A tryptophan on a loop of the DUF596 domain-containing protein from Enterobacterales is the landmark of the site that this nanobody addresses. Every effect on binding described here is predicted by computation, as is every structure, and none is measured.

The target sequence is: MKPIIPDSLYEERAYTLEGMAIDALWGVSCPDEDIWNDAFPFEEKKEYFFAFLQRLLQDGKIKLASRGKFLEGSVDEQIALYREKFPKNQEEMDADAFDGFWFLTEECPGGIVWIHDSGYEDWT

The starting nanobody is: QLQLVESGGGLVQAGGSLRLSCTASGSTTFMGWFRQGPGKEREFVAVISSSFGRTYYVDSVKGRFTISRDNAKNTLYLQMNSLKSEDTAVYYCAATGKGEPSLLYWGKGTRVTVSS

Folding the sequences together gives this model.
């Protein structure tokens, strides 16, 4: 089931995450009371992550990039690629206790570039 | 190309301490420590997250190792206390360069040998 992110939570997260790498988005892809909750289910966290990622892309707050170049395609095409490559479970996501190691591997399609109101591109 | 140079490895008796350093040639976003023991695969040791300053440690080193970072010097540290023989490994610094997301660079490693 696709999570519904309240506008206020979205705006707060977009503000606090600005300038940070994509593993930060994964770390807070849950309701506020579940941040740092090891028991929060992987599949729910994944759907929260993609809902947030999609909205950030649609609103133009970020772009995805790899090897110095923005990813091609529409937002929907980029999300589909990301979903295709995404870990199937928490074990594939992690390097032992390091939640989010996958984002540093070559399987990850790209990381975040923050697009500031001025047009400044903040590459992470 | 981001370059990473580790230092601080050496021979130390069990129960002793070492401090590892890793200096990056430029600005980094992610930095962390991995290690490879004899006949083993490279394993995660500690990382300082690019966000919120959150740290992660493999369970076997919790309470004994402390990771820290000096952004002004582009330097990552690992303070290793209460060392055990099972900590014997080559310790590698890993980092991403600012502007190159999802491209992980590795140092050459620094050897730590813990004797009984």
């Amino acid at each position: 089931m696709k999570p519904i992110i309240p506008d206020s939570l979205y705006e707060e997260r977009a503000y606090t995450l600005e300038g940070m790498a994509i593993d930060a988005l994964w770390g807070v892809s849950c309701p506020d009371e579940d941040i740092w909750n090891d028991a929060f289910p992987f599949e729910e966290k994944k759907e929260y992550f993609f809902a947030f990622l999609q909205r950030l892309l649609q609103d133009g707050k970020i772009k995805l990039a790899s090897r110095g170049k923005f990813l091609e395609g529409s937002v929907d095409e980029q999300i589909a690629l990301y979903r295709e490559k995404f870990p199937k479970n928490q074990e594939e996501m992690d390097a032992d206790a390091f939640d989010g190691f996958w984002f540093l591997t070559e399987e990850c399609p790209g990381g975040i570039v923050w697009i500031h109101d001025s047009g400044y591109e903040d590459w992470t | 190309q981001l370059q990473l140079v580790e230092s601080g490895g050496g021979l130390v008796q069990a129960g002793g301490s070492l401090r590892l350093s890793c200096t990056a040639s430029g600005s980094t976003t992610f930095m962390g420590w991995f290690r490879q023991g004899p006949g083993k695969e490279r394993e995660f040791v500690a990382v300082i997250s690019s966000s919120f300053g959150r740290t992660y440690y493999v369970d076997s080193v919790k309470g004994r190792f402390t990771i820290s970072r000096d952004n002004a010097k582009n330097t990552l540290y690992l303070q290793m206390n209460s060392l055990k023989s099972e900590d014997t490994a080559v310790y590698y610094c890993a980092a991403t360069g600012k502007g190159e997301p999802s491209l992980l660079y590795w140092g050459k490693g620094t050897r730590v040998t813990v004797s009984s």

Residues are numbered sequentially along each chain, not by an antibody scheme. The landmark is target W36, and the binder's F52 and R54 rest against it. Target F98 and F101 meet a group of hydrophobic binder side chains, while target D23 accepts a hydrogen bond from binder S50. Each trial makes one swap in the parent, meaning the best design so far.

Binder F52 lies against target L17, M20, V28 and W36. What does F to W at position 52 do? The swap is predicted to be neutral, so the parent stays. The larger ring keeps target M20 and W36 but trades L17 and V28 for T16 and A24, apparently an even exchange.

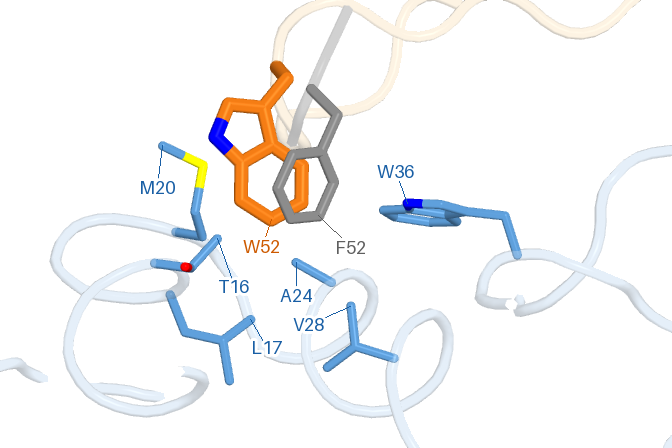
F to W at position 52 is shown near target M20, A24 and W36, with the old side chain gray, the new one orange and target residues blue. These views use one predicted model apiece and draw its polar contacts as dashes; the discussion ignores those that don't recur across predictions.

Binder G99 only grazes target G68, W123 and T124. How does G to D at position 99 fare? It ranks worse and is dropped. The aspartate brushes target G68 and W123 without gaining a firm partner. Glycine's small size or backbone freedom may matter here.

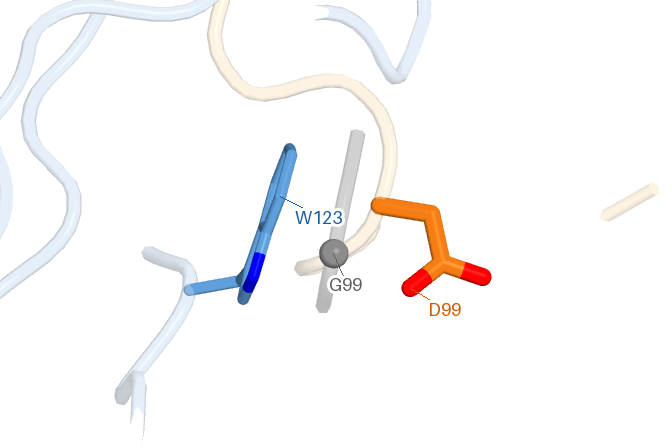
G to D at position 99 is shown beside target W123.

The binder's L104 leans on target F101. What follows from L to V at position 104? The variant is predicted to bind worse, and leucine remains. Valine loses target F101 and makes only faint contact with the target's own L104. It is probably too short to reach the aromatic ring.

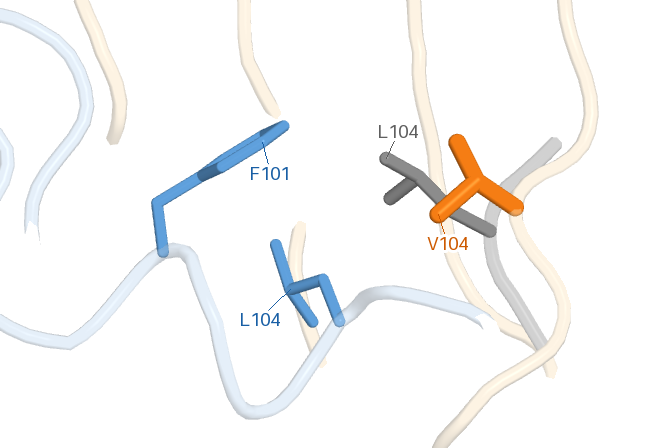
L to V at binder position 104 is shown with target F101 and L104.

Binder S49 sits at the edge of contact with target D23. What is the effect of S to K at position 49? The calculation strongly disfavors it, and it is discarded. No reliable arrangement of the complex emerges, so there are no new contacts to read. Although lysine could in principle pair with aspartate, its long side chain may not fit in this space.

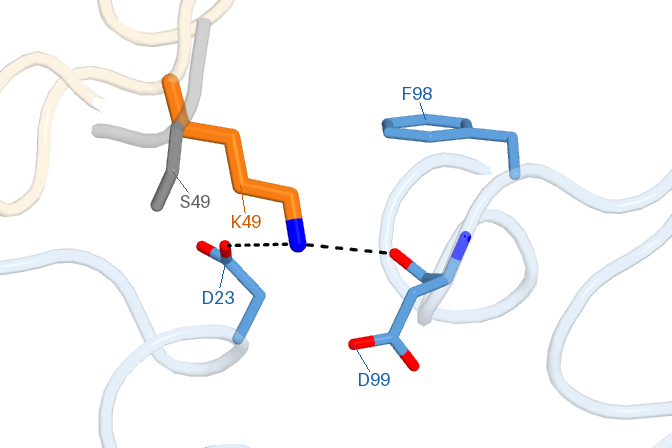
S to K at position 49 is shown with target D23, F98 and D99.

Binder P101 rests on target G111. How does P to K at position 101 compare? It ranks about level with the parent and is not kept. Lysine still meets target G111, while the salt bridge from binder K98 to target D122 disappears. This suggests that neither the proline ring nor that bridge is essential.

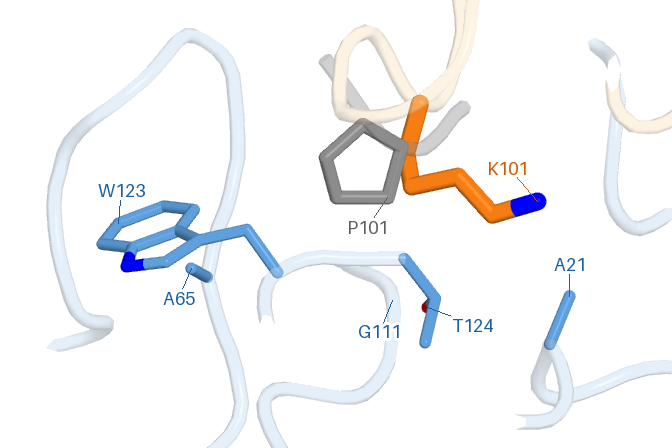
P to K at position 101 is shown among target A65, G111 and W123.

Binder F52 still contacts target L17, M20, V28 and W36. What happens with F to N at position 52? This design is predicted to bind far worse and is set aside. It cannot be placed on the target with confidence. A small polar amide is probably a poor substitute for an aromatic ring on so hydrophobic a patch.

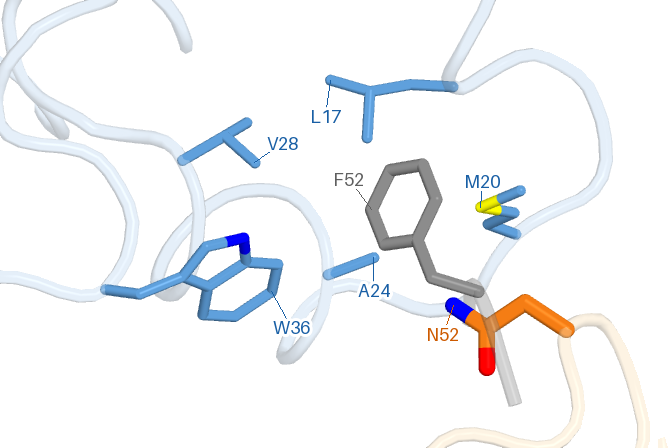
F to N at position 52 is laid onto the parent's pose, near target L17, M20, V28 and W36.

Binder L103 has no consistent contact with the target. What comes of L to E at position 103? The swap is predicted to be neutral, leaving the parent unchanged. Glutamate skims target R67 and L104 but forms no salt bridge with the arginine, which may be why the added charge earns nothing.

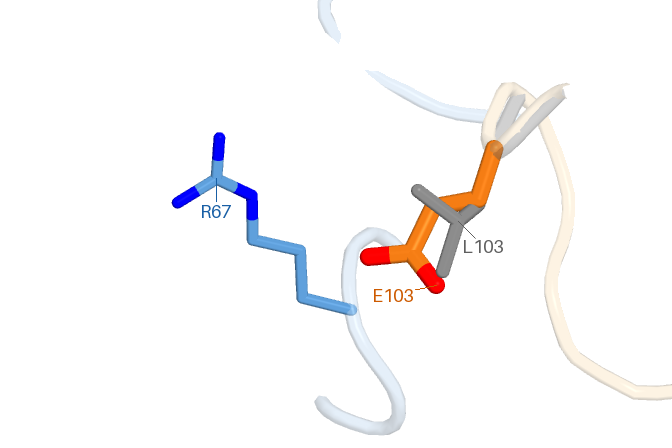
L to E at position 103 is shown beside target R67.

Binder T29 lies against target T124 and hydrogen-bonds to its backbone. Where does T to Y at position 29 rank? It ranks about the same, and threonine stays. Tyrosine reaches instead to target M20 and A21, bonding to the A21 backbone, and binder F52 picks up target A24. Meanwhile binder S50 loses its hydrogen bond to target D23, and binder K98 its bridge to target D122. Gains and losses seem to cancel.

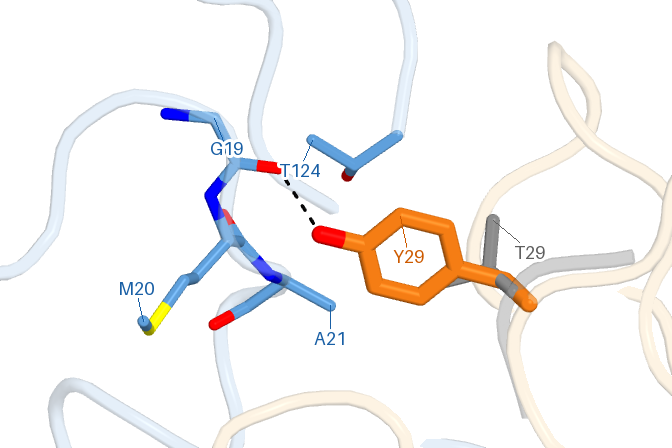
T to Y at position 29 is shown with target M20, A21 and T124.

Binder T96 makes only glancing contact with target L104. What does T to N at position 96 bring? The result is inferior by the score and is not carried forward. Asparagine touches target L104 just as lightly. Binder F52 gains target A24 and binder K98 loses its bridge to target D122, but both changes also occur with a neutral swap. The contacts do not explain this outcome.

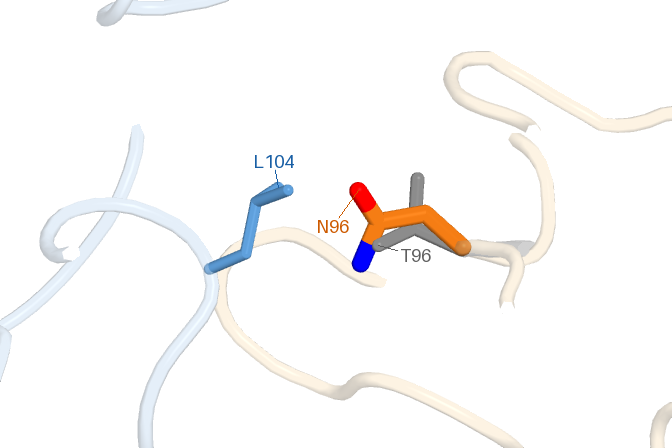
T to N at position 96 is shown next to target L104.

With binder L104 still against target F101, how does L to R at position 104 fare? It is predicted to bind better and becomes the parent. Arginine forms a salt bridge with target E106, though it also approaches the like-charged target R67. Elsewhere, binder G99 gains backbone-to-backbone hydrogen bonds with target R67 and G68, and binder S51 bonds to the backbone of target A21. Binder F30 loses its contact with target F98, S50 its bond to target D23, and S51 its contact with target A24. The salt bridge and new backbone bonds plausibly outweigh these losses and the repulsion.

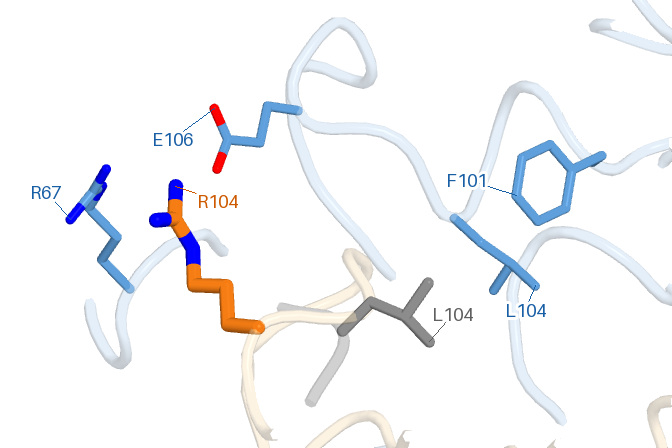
L to R at binder position 104 is shown with target R67, F101 and E106.

In the parent carrying R104, binder F52 touches target L17, M20 and W36. What does F to W at position 52 do in this setting? It ranks far better, and the parent now carries both W52 and R104. Tryptophan settles against target M20, A24 and W36. Binder T29 gains contact with target T124, binder F30 meets target A21, and binder S49 hydrogen-bonds to target D23. The same swap is neutral in the starting design, so its value depends on R104. Perhaps the arginine shifts the binder enough for the larger ring to seat well and draw neighboring residues into contact.

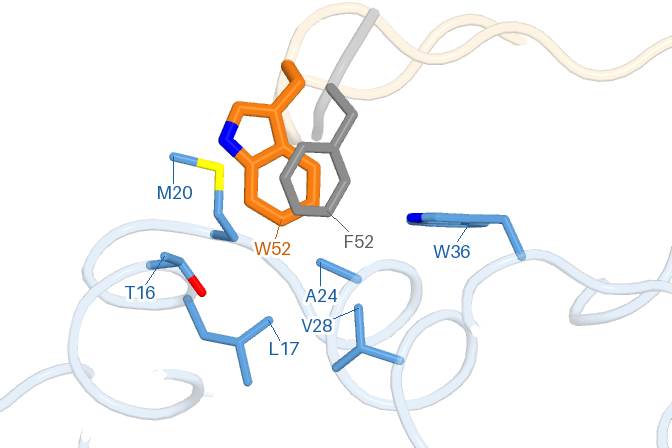
F to W at position 52 is shown among target L17, M20, A24 and W36.

Binder R54 lies along target W36. What results from R to L at position 54? The variant is far inferior by the score, so arginine is retained. Leucine finds no lasting contact, and binder S49, S51 and Y56 all lose their hydrogen bonds to target D23. Arginine's flat, positive end suits a tryptophan ring, and that pairing may hold this loop in place around the aspartate.

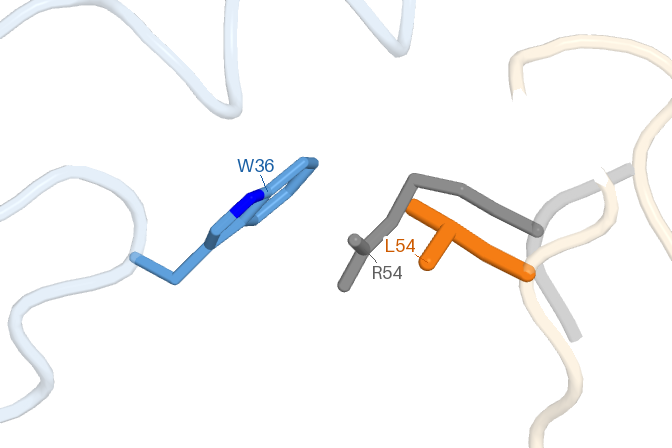
R to L at position 54 is shown beside target W36.

The backbone of binder G99 now hydrogen-bonds to the backbones of target R67, G68 and T124. How does G to L at position 99 turn out? It is predicted to be strongly deleterious and is rejected. The calculation yields no dependable placement for the complex. Since aspartate is also disfavored here, the likely reading is that this stretch needs glycine's flexibility or has no room for a side chain.

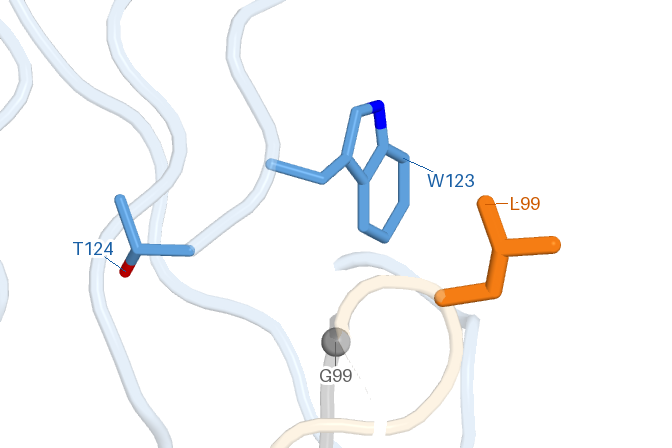
G to L at position 99 is laid onto the parent's pose, with target W123 and T124.

Binder P101 now sits against target G110. What does P to N at position 101 change? The calculation has no clear preference, and the parent stands. Asparagine keeps the contact with target G110 and adds hydrogen bonds to target S66 and the backbone of C108. Those bonds may only repay the cost of stripping water from the amide and giving up proline's rigidity.

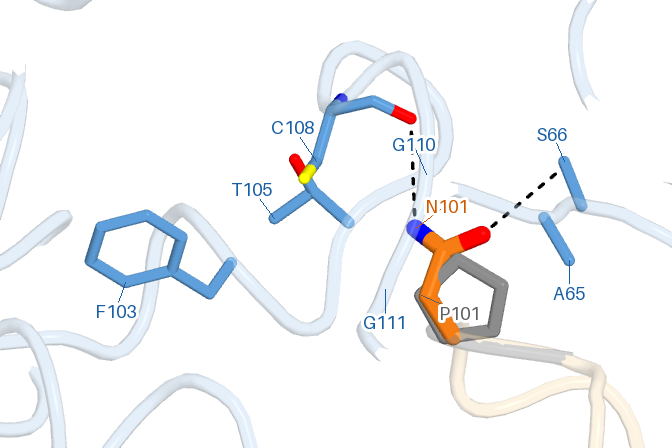
P to N at position 101 is shown with target S66, C108 and G110.

Binder R104 pairs with target E106 and lies against target R67 despite their shared charge. What is the verdict on R to Y at position 104? It is disfavored by the calculation, and R104 stays. Tyrosine keeps the contact with target R67 and removes the repulsion, but gives up the salt bridge. The attraction to target E106 appears to be worth more than the repulsion costs.

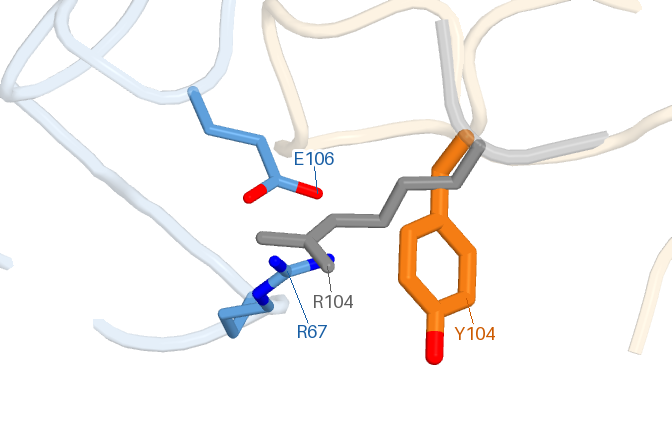
R to Y at position 104 is shown with target R67 and E106.

Binder E100 rests against target R67. How does E to S at position 100 compare with the parent? It is predicted to bind far worse and is not adopted. Its position on the target is too uncertain to assign contacts. Serine may be too short to support target R67, and losing a negative charge may make the closeness of that residue to binder R104 harder to tolerate.

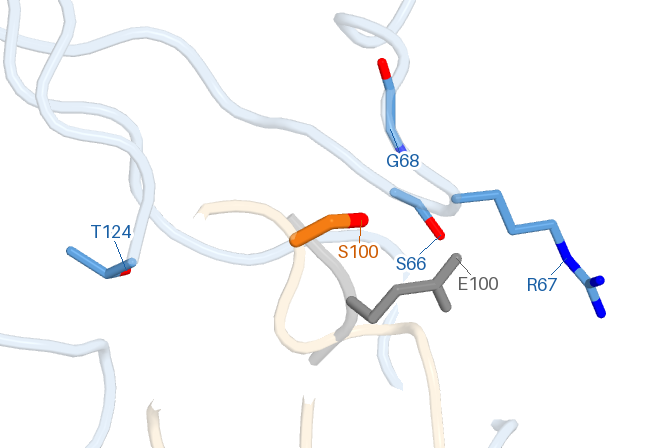
E to S at position 100 is laid onto the parent's pose, near target S66, R67 and G68.

The best design overall carries L to R at position 104 and F to W at position 52. It ranks far better than the starting nanobody, and its interface is predicted with confidence.

Its sequence is: QLQLVESGGGLVQAGGSLRLSCTASGSTTFMGWFRQGPGKEREFVAVISSSWGRTYYVDSVKGRFTISRDNAKNTLYLQMNSLKSEDTAVYYCAATGKGEPSLRYWGKGTRVTVSS

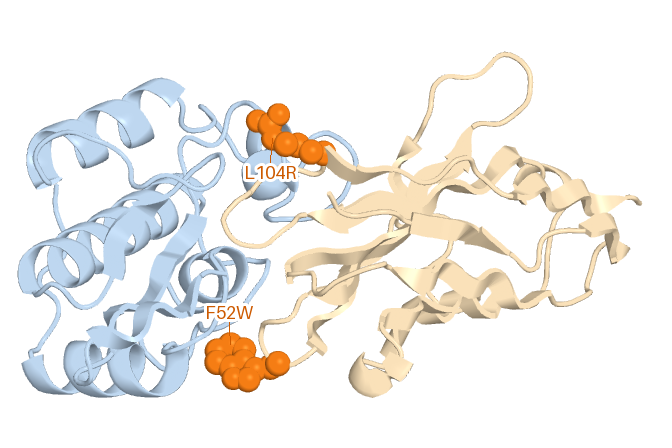
The whole final complex is shown with the target pale blue, the binder pale orange and the changed side chains, W52 and R104, as orange spheres.

The predictions favor a binder that covers the target's hydrophobic patch at M20, A24 and W36 with a large aromatic ring at position 52, best supplied by tryptophan when position 104 is arginine. That arginine reaches target E106, while another at binder position 54 lies on target W36. Around target D23, the favored design offers hydrogen bonds from S49, S51 and Y56. Near target R67, it keeps glycine at position 99 for close backbone pairing and glutamate at position 100. Binder F34, F44 and V47 cover target F101, A97 and F98, although no trial tests them.

Binder positions 29, 101 and 103 tolerate the swaps tried, with no predicted gain. The calculations argue most strongly against lysine at 49, a small polar residue at 52, leucine at 54 or 99, and serine at 100. They also disfavor asparagine at 96, aspartate at 99, and valine or tyrosine at 104.